Engineer: How does a minibinder grip a few exposed valines surrounded by charged and polar side chains? That is the problem at this site on a putative Entamoeba thioredoxin.

The target sequence is MEIKEQQEFLNTISNGRTIVFYHSSSCPSCRSIEPFFDEQVKLCQNEQLQFLKVNITDFPEIAQENNIRSVPTFVSYVNGVSTKRFTGAYRDEVERMISKNIKMLNE

The starting binder is SEEEFLEEMLEAVKNVLEEVAQGQNVDKAVDNIKKVVEVIIEQVKDPKKQIEFIKEALELLKKYRGPEHEEVWEKIEKYLEEALKEAKKAAN

Analyst: All structures and effects here come from computation, not experiment. The binder's first two helices cover target V78 and V81, with polar contacts on either side. Each mutant is compared with the template, the best design so far.

Engineer: What about S to H at position 1, A to Q at 12 and V to I at 36?

Analyst: This mutant is predicted to bind far worse, with no reliable placement. In the template, binder S1 hydrogen-bonds through its backbone to target E107, while binder A12 grazes and V36 packs against target V81. Larger residues may crowd that valine, but no edit is isolated.

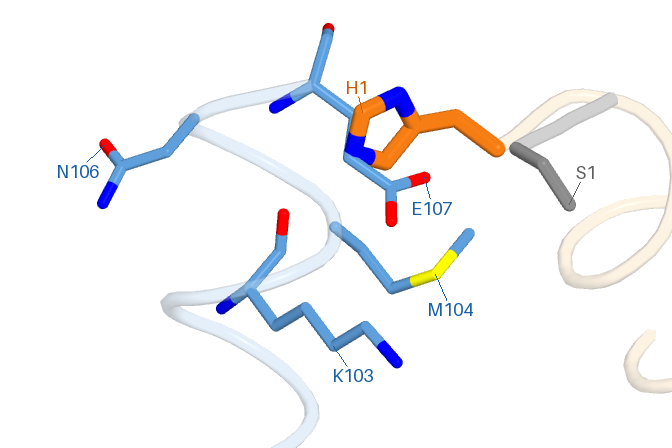
S to H at position 1 is overlaid on the template pose near target M104 and E107, with the old side chain gray, the new orange and target residues blue. Here and below, any dashes link polar atoms that lie close in one sampled model; the text follows the consensus of the predictions, so the two can differ.

Engineer: And F to G at position 5?

Analyst: Predicted affinity is essentially unchanged. The ring's packing against target V78 goes, but binder N15 gains hydrogen bonds to target S82, which may compensate.

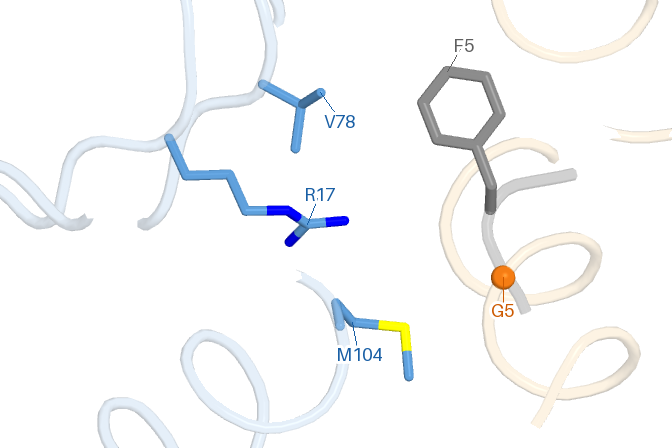
F to G at position 5 is shown with target R17, V78 and M104.

Engineer: How about A to L at position 12, E to Q at 19 and K to E at 35?

Analyst: Together they are expected to reduce affinity greatly. Binder E19 hydrogen-bonds to target N67 in the template, and binder A12 and K35 border target V81. The mutant's pose is too uncertain to reveal replacement contacts.

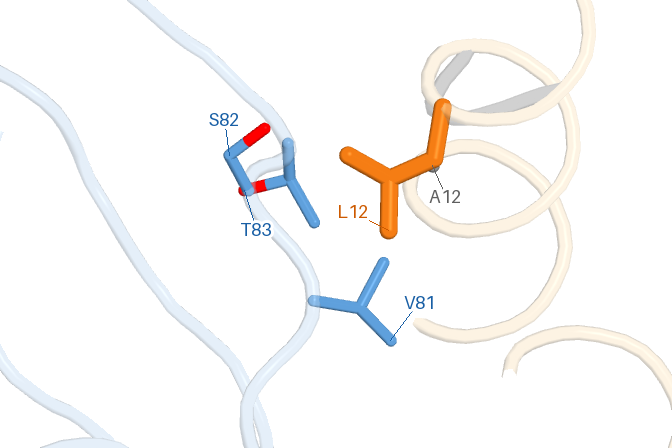
A to L at position 12 is overlaid on the template pose beside target V81, S82 and T83.

Engineer: What does K to E at position 35 do alone?

Analyst: It is expected to hurt badly, again leaving no dependable pose, so it could account for the previous result. The lysine rests against target V81. Charge reversal may be responsible, though that contact doesn't explain why.

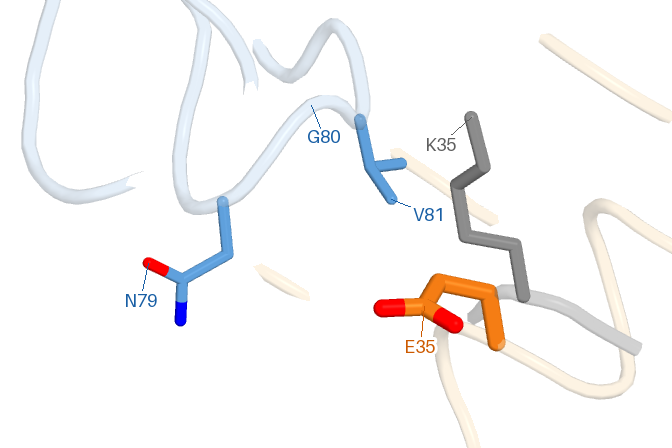
K to E at position 35 appears with target N79, G80 and V81.

Engineer: And E to R at position 4, N to R at 25 and K to N at 35?

Analyst: The prediction is worse binding. Binder position 4 loses its salt bridge to target K103, binder R25 brings positive charge near target R85, and binder N35 only brushes target V81. Each could contribute.

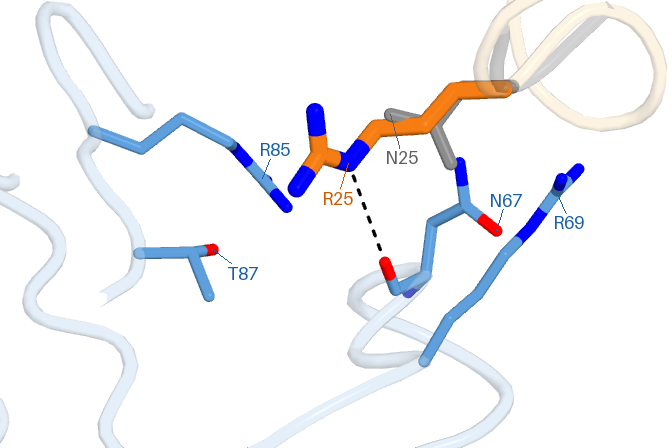
N to R at position 25 appears near target N67 and R85, with the old binder overlaid on the new pose.

Engineer: What follows from S to A at position 1, E to P at 8 and A to K at 12?

Analyst: Expected affinity falls sharply, and no trustworthy pose emerges. Proline cannot make binder E8's salt bridge to target R17 and may distort the first helix, while lysine may crowd position 12.

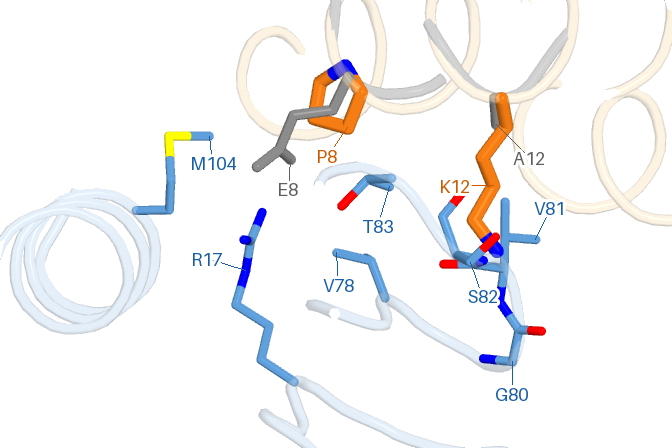
E to P at position 8 and A to K at 12 are overlaid on the template pose near target R17, V81 and T83.

Engineer: What about Q to W at position 24?

Analyst: It is predicted to bind about equally well. This loop residue trades hydrogen bonds with target N67 and R69 for packing against N67, suggesting those bonds are replaceable.

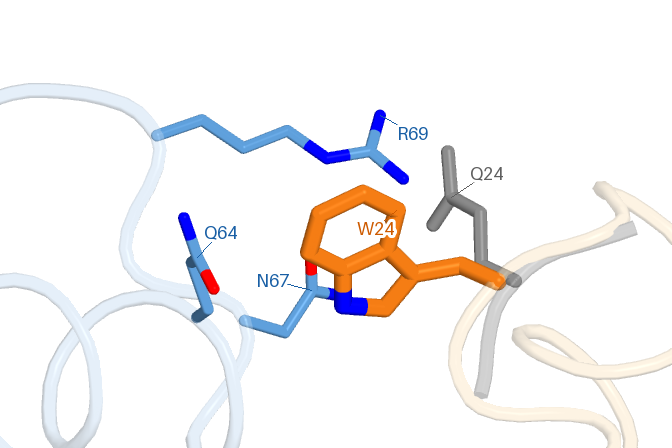
Q to W at position 24 is shown with target Q64, N67 and R69.

Engineer: And E to K at the binder's position 81?

Analyst: That is expected neither to help nor to hurt. On the fourth helix, neither residue keeps contact with the target.

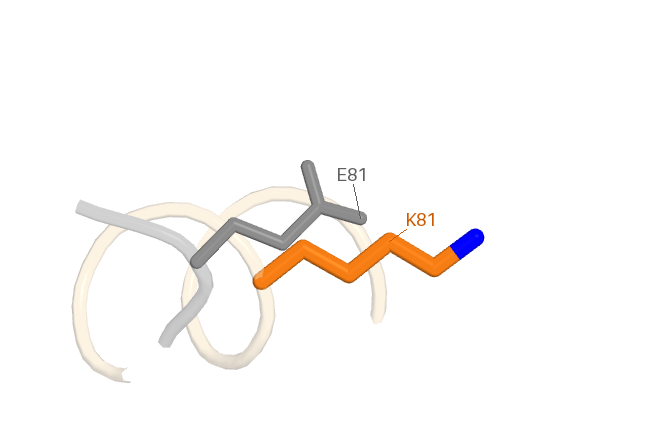
E to K at position 81 is shown with no target residue close enough to draw.

Engineer: How about E to Q at position 8, Q to M at 24 and Q to V at 43?

Analyst: This mutant is predicted to bind much worse and cannot be placed reliably. Binder Q43 only skims target N79, and position 24 tolerates tryptophan, so suspicion falls on losing the charge that pairs with target R17. That remains an inference.

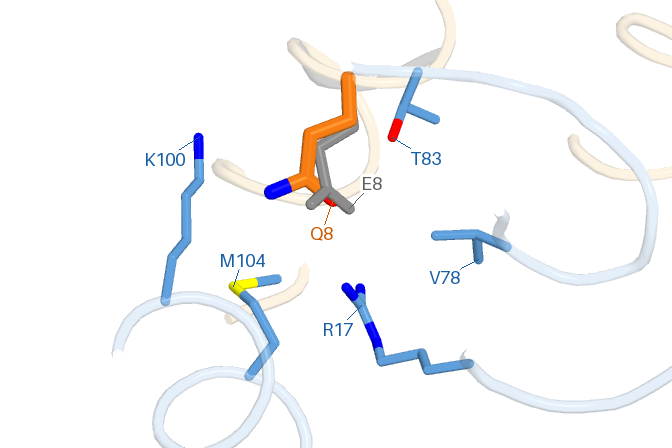
E to Q at position 8 is overlaid on the template pose near target R17, T83 and K100.

Engineer: And S to M at position 1, E to D at 19 and K to I at 28?

Analyst: These are expected to reduce affinity. Binder M1 loses the bond to target E107, and binder D19 the bond to target N67. Binder I28 shifts from target E65 to N67, apparently without making up the difference.

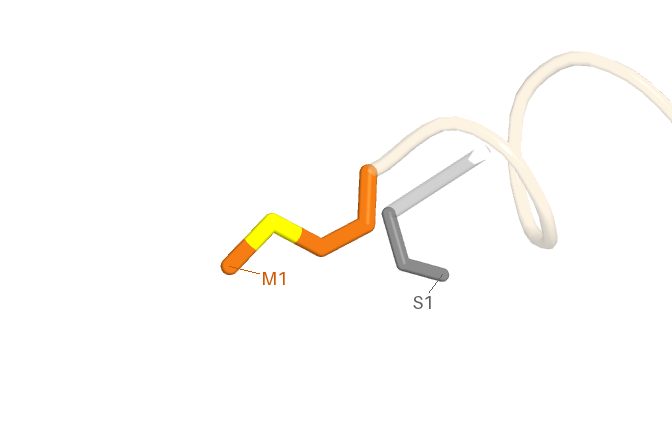
S to M at position 1 is shown with the old binder overlaid on the new pose and no target residue nearby.

Engineer: What does K to Q at position 28 do?

Analyst: It is expected to enhance affinity, and this mutant becomes the template. Contact with target E65 loosens, and binder Q24 loses its hydrogen bond to target R69, so the contacts don't explain the gain.

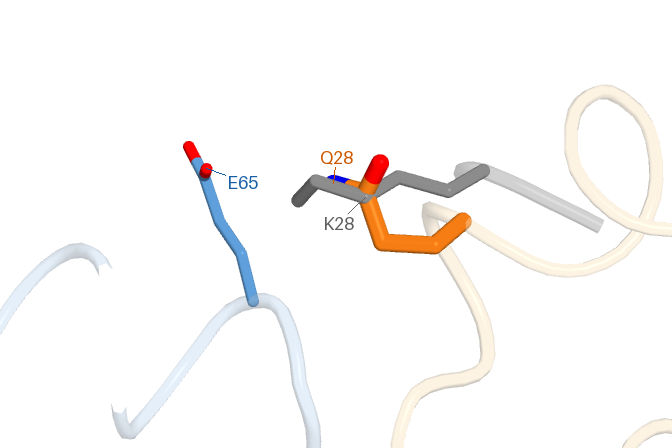
K to Q at position 28 appears beside target E65.

Engineer: What about A to G at position 12, E to D at 19 and N to G at 25?

Analyst: The mutant is predicted to bind better, and all three edits carry forward. Binder D19 keeps the hydrogen bond to target N67 and adds a salt bridge to target R85. Binder G25 replaces packing with a backbone hydrogen bond to target N67, while binder G12 stays in light contact. Aspartate makes no steady contact in the earlier combination, so the glycines may help position it.

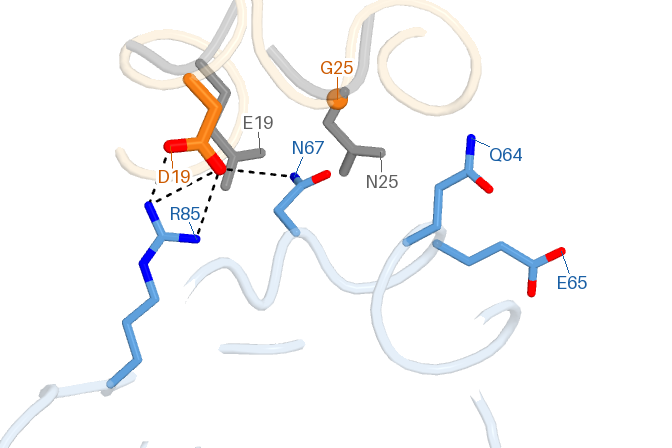
E to D at position 19 and N to G at 25 are shown with target N67 and R85.

Engineer: And S to F at position 1, F to I at 5 and N to W at 15?

Analyst: They are expected to hurt greatly. Packing replaces two hydrogen bonds, from binder S1 to target E107 and from binder N15 to target T83's backbone. Binder M9 also loses contact with target V81. Bulk may be a poor substitute for those polar pairings.

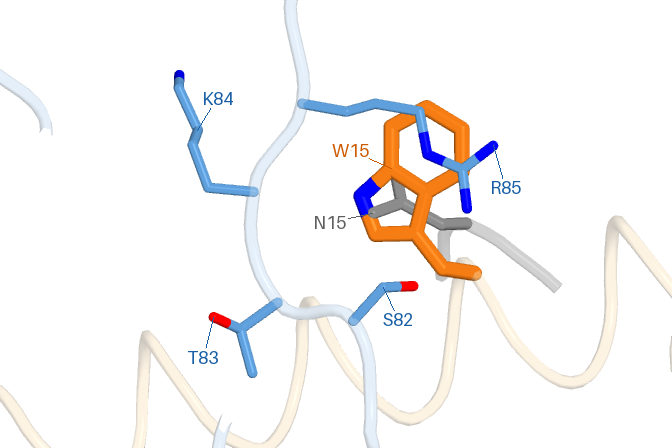
N to W at position 15 appears with target T83 and R85.

Engineer: How about Q to S at position 43?

Analyst: Expected affinity stays about level, and the template stands. The shorter serine gives up glutamine's hydrogen bond to target N79, which therefore seems dispensable.

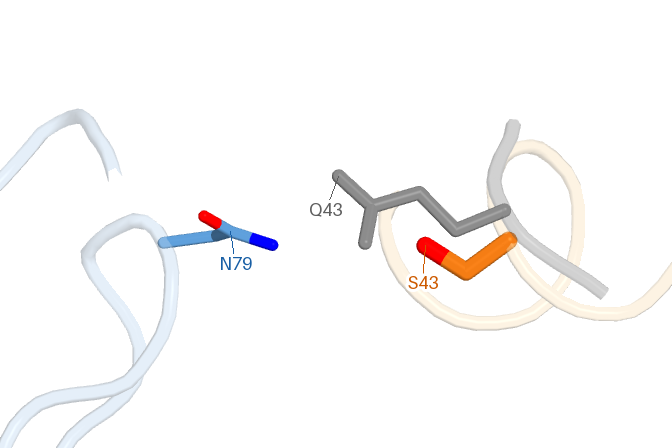
Q to S at position 43 is shown with target N79.

Engineer: What comes of F to Y at position 5, M to I at 9 and V to A at 36?

Analyst: They are expected to help, giving a new template. Where phenylalanine only grazes the target, binder Y5 packs against target V78 and hydrogen-bonds to target N79, a natural fit for a ring bearing a hydroxyl. Binder I9 still covers target V78 and V81, and binder A36 still meets V81. The credit belongs to the set.

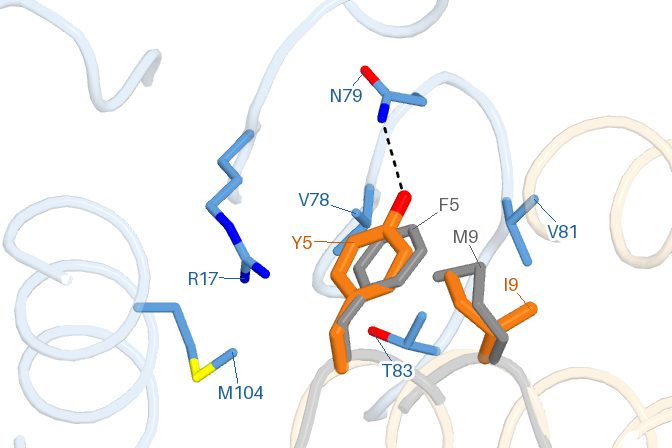
M to I at position 9 and F to Y at 5 appear with target V78, N79 and V81.

Engineer: And I to M at position 9, E to D at 11 and V to F at 39?

Analyst: Far worse binding is predicted. Binder F39 moves from target N79 and V81 onto V78, while binder Y5 leaves target V78 and N79 for M104. The new ring may displace the tyrosine. Binder M9 retains both valine contacts, and position 11 remains peripheral.

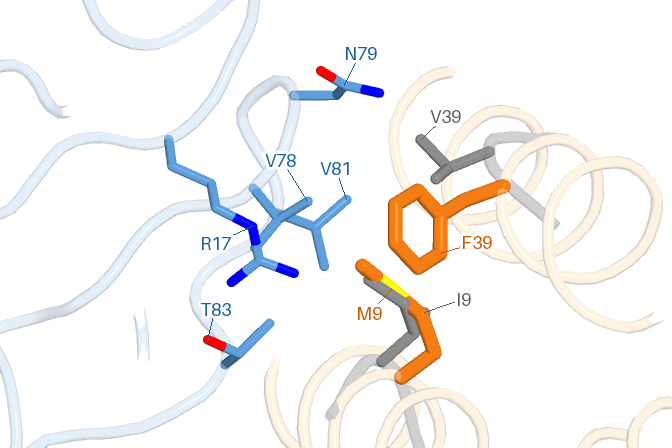
I to M at position 9 and V to F at 39 are shown with target V78, N79 and V81.

Engineer: Which design is best overall?

Analyst: The template carrying Y5, I9, G12, D19, G25, Q28 and A36 is predicted to bind far better than the start, with a confidently modelled interface.

Its sequence is SEEEYLEEILEGVKNVLEDVAQGQGVDQAVDNIKKAVEVIIEQVKDPKKQIEFIKEALELLKKYRGPEHEEVWEKIEKYLEEALKEAKKAAN

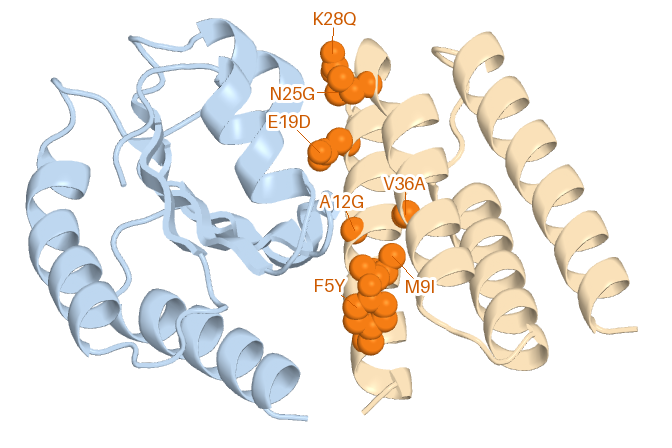
The whole complex shows the target in pale blue, the binder in pale orange and side chains that differ from the start as orange spheres.

Engineer: What does this target want from a binder?

Analyst: The predictions favor compact nonpolar residues at binder positions 9, 36 and 39 around target V81, with tyrosine at 5 reaching target V78 and N79. Around that core they favor acids: binder E4 for target K100 and K103, binder E8 for target R17, and binder D19 for target R85. Binder S1 and N15 supply hydrogen bonds, glycines suit 12 and 25, and glutamine suits 28, while 24 and 43 tolerate some change.

They argue most directly against glutamate at binder position 35. With less certainty, since those edits come in groups, they also disfavor bulk at 12, 15 or 39, positive charge near target R85, and removing the acids at binder positions 4 and 8.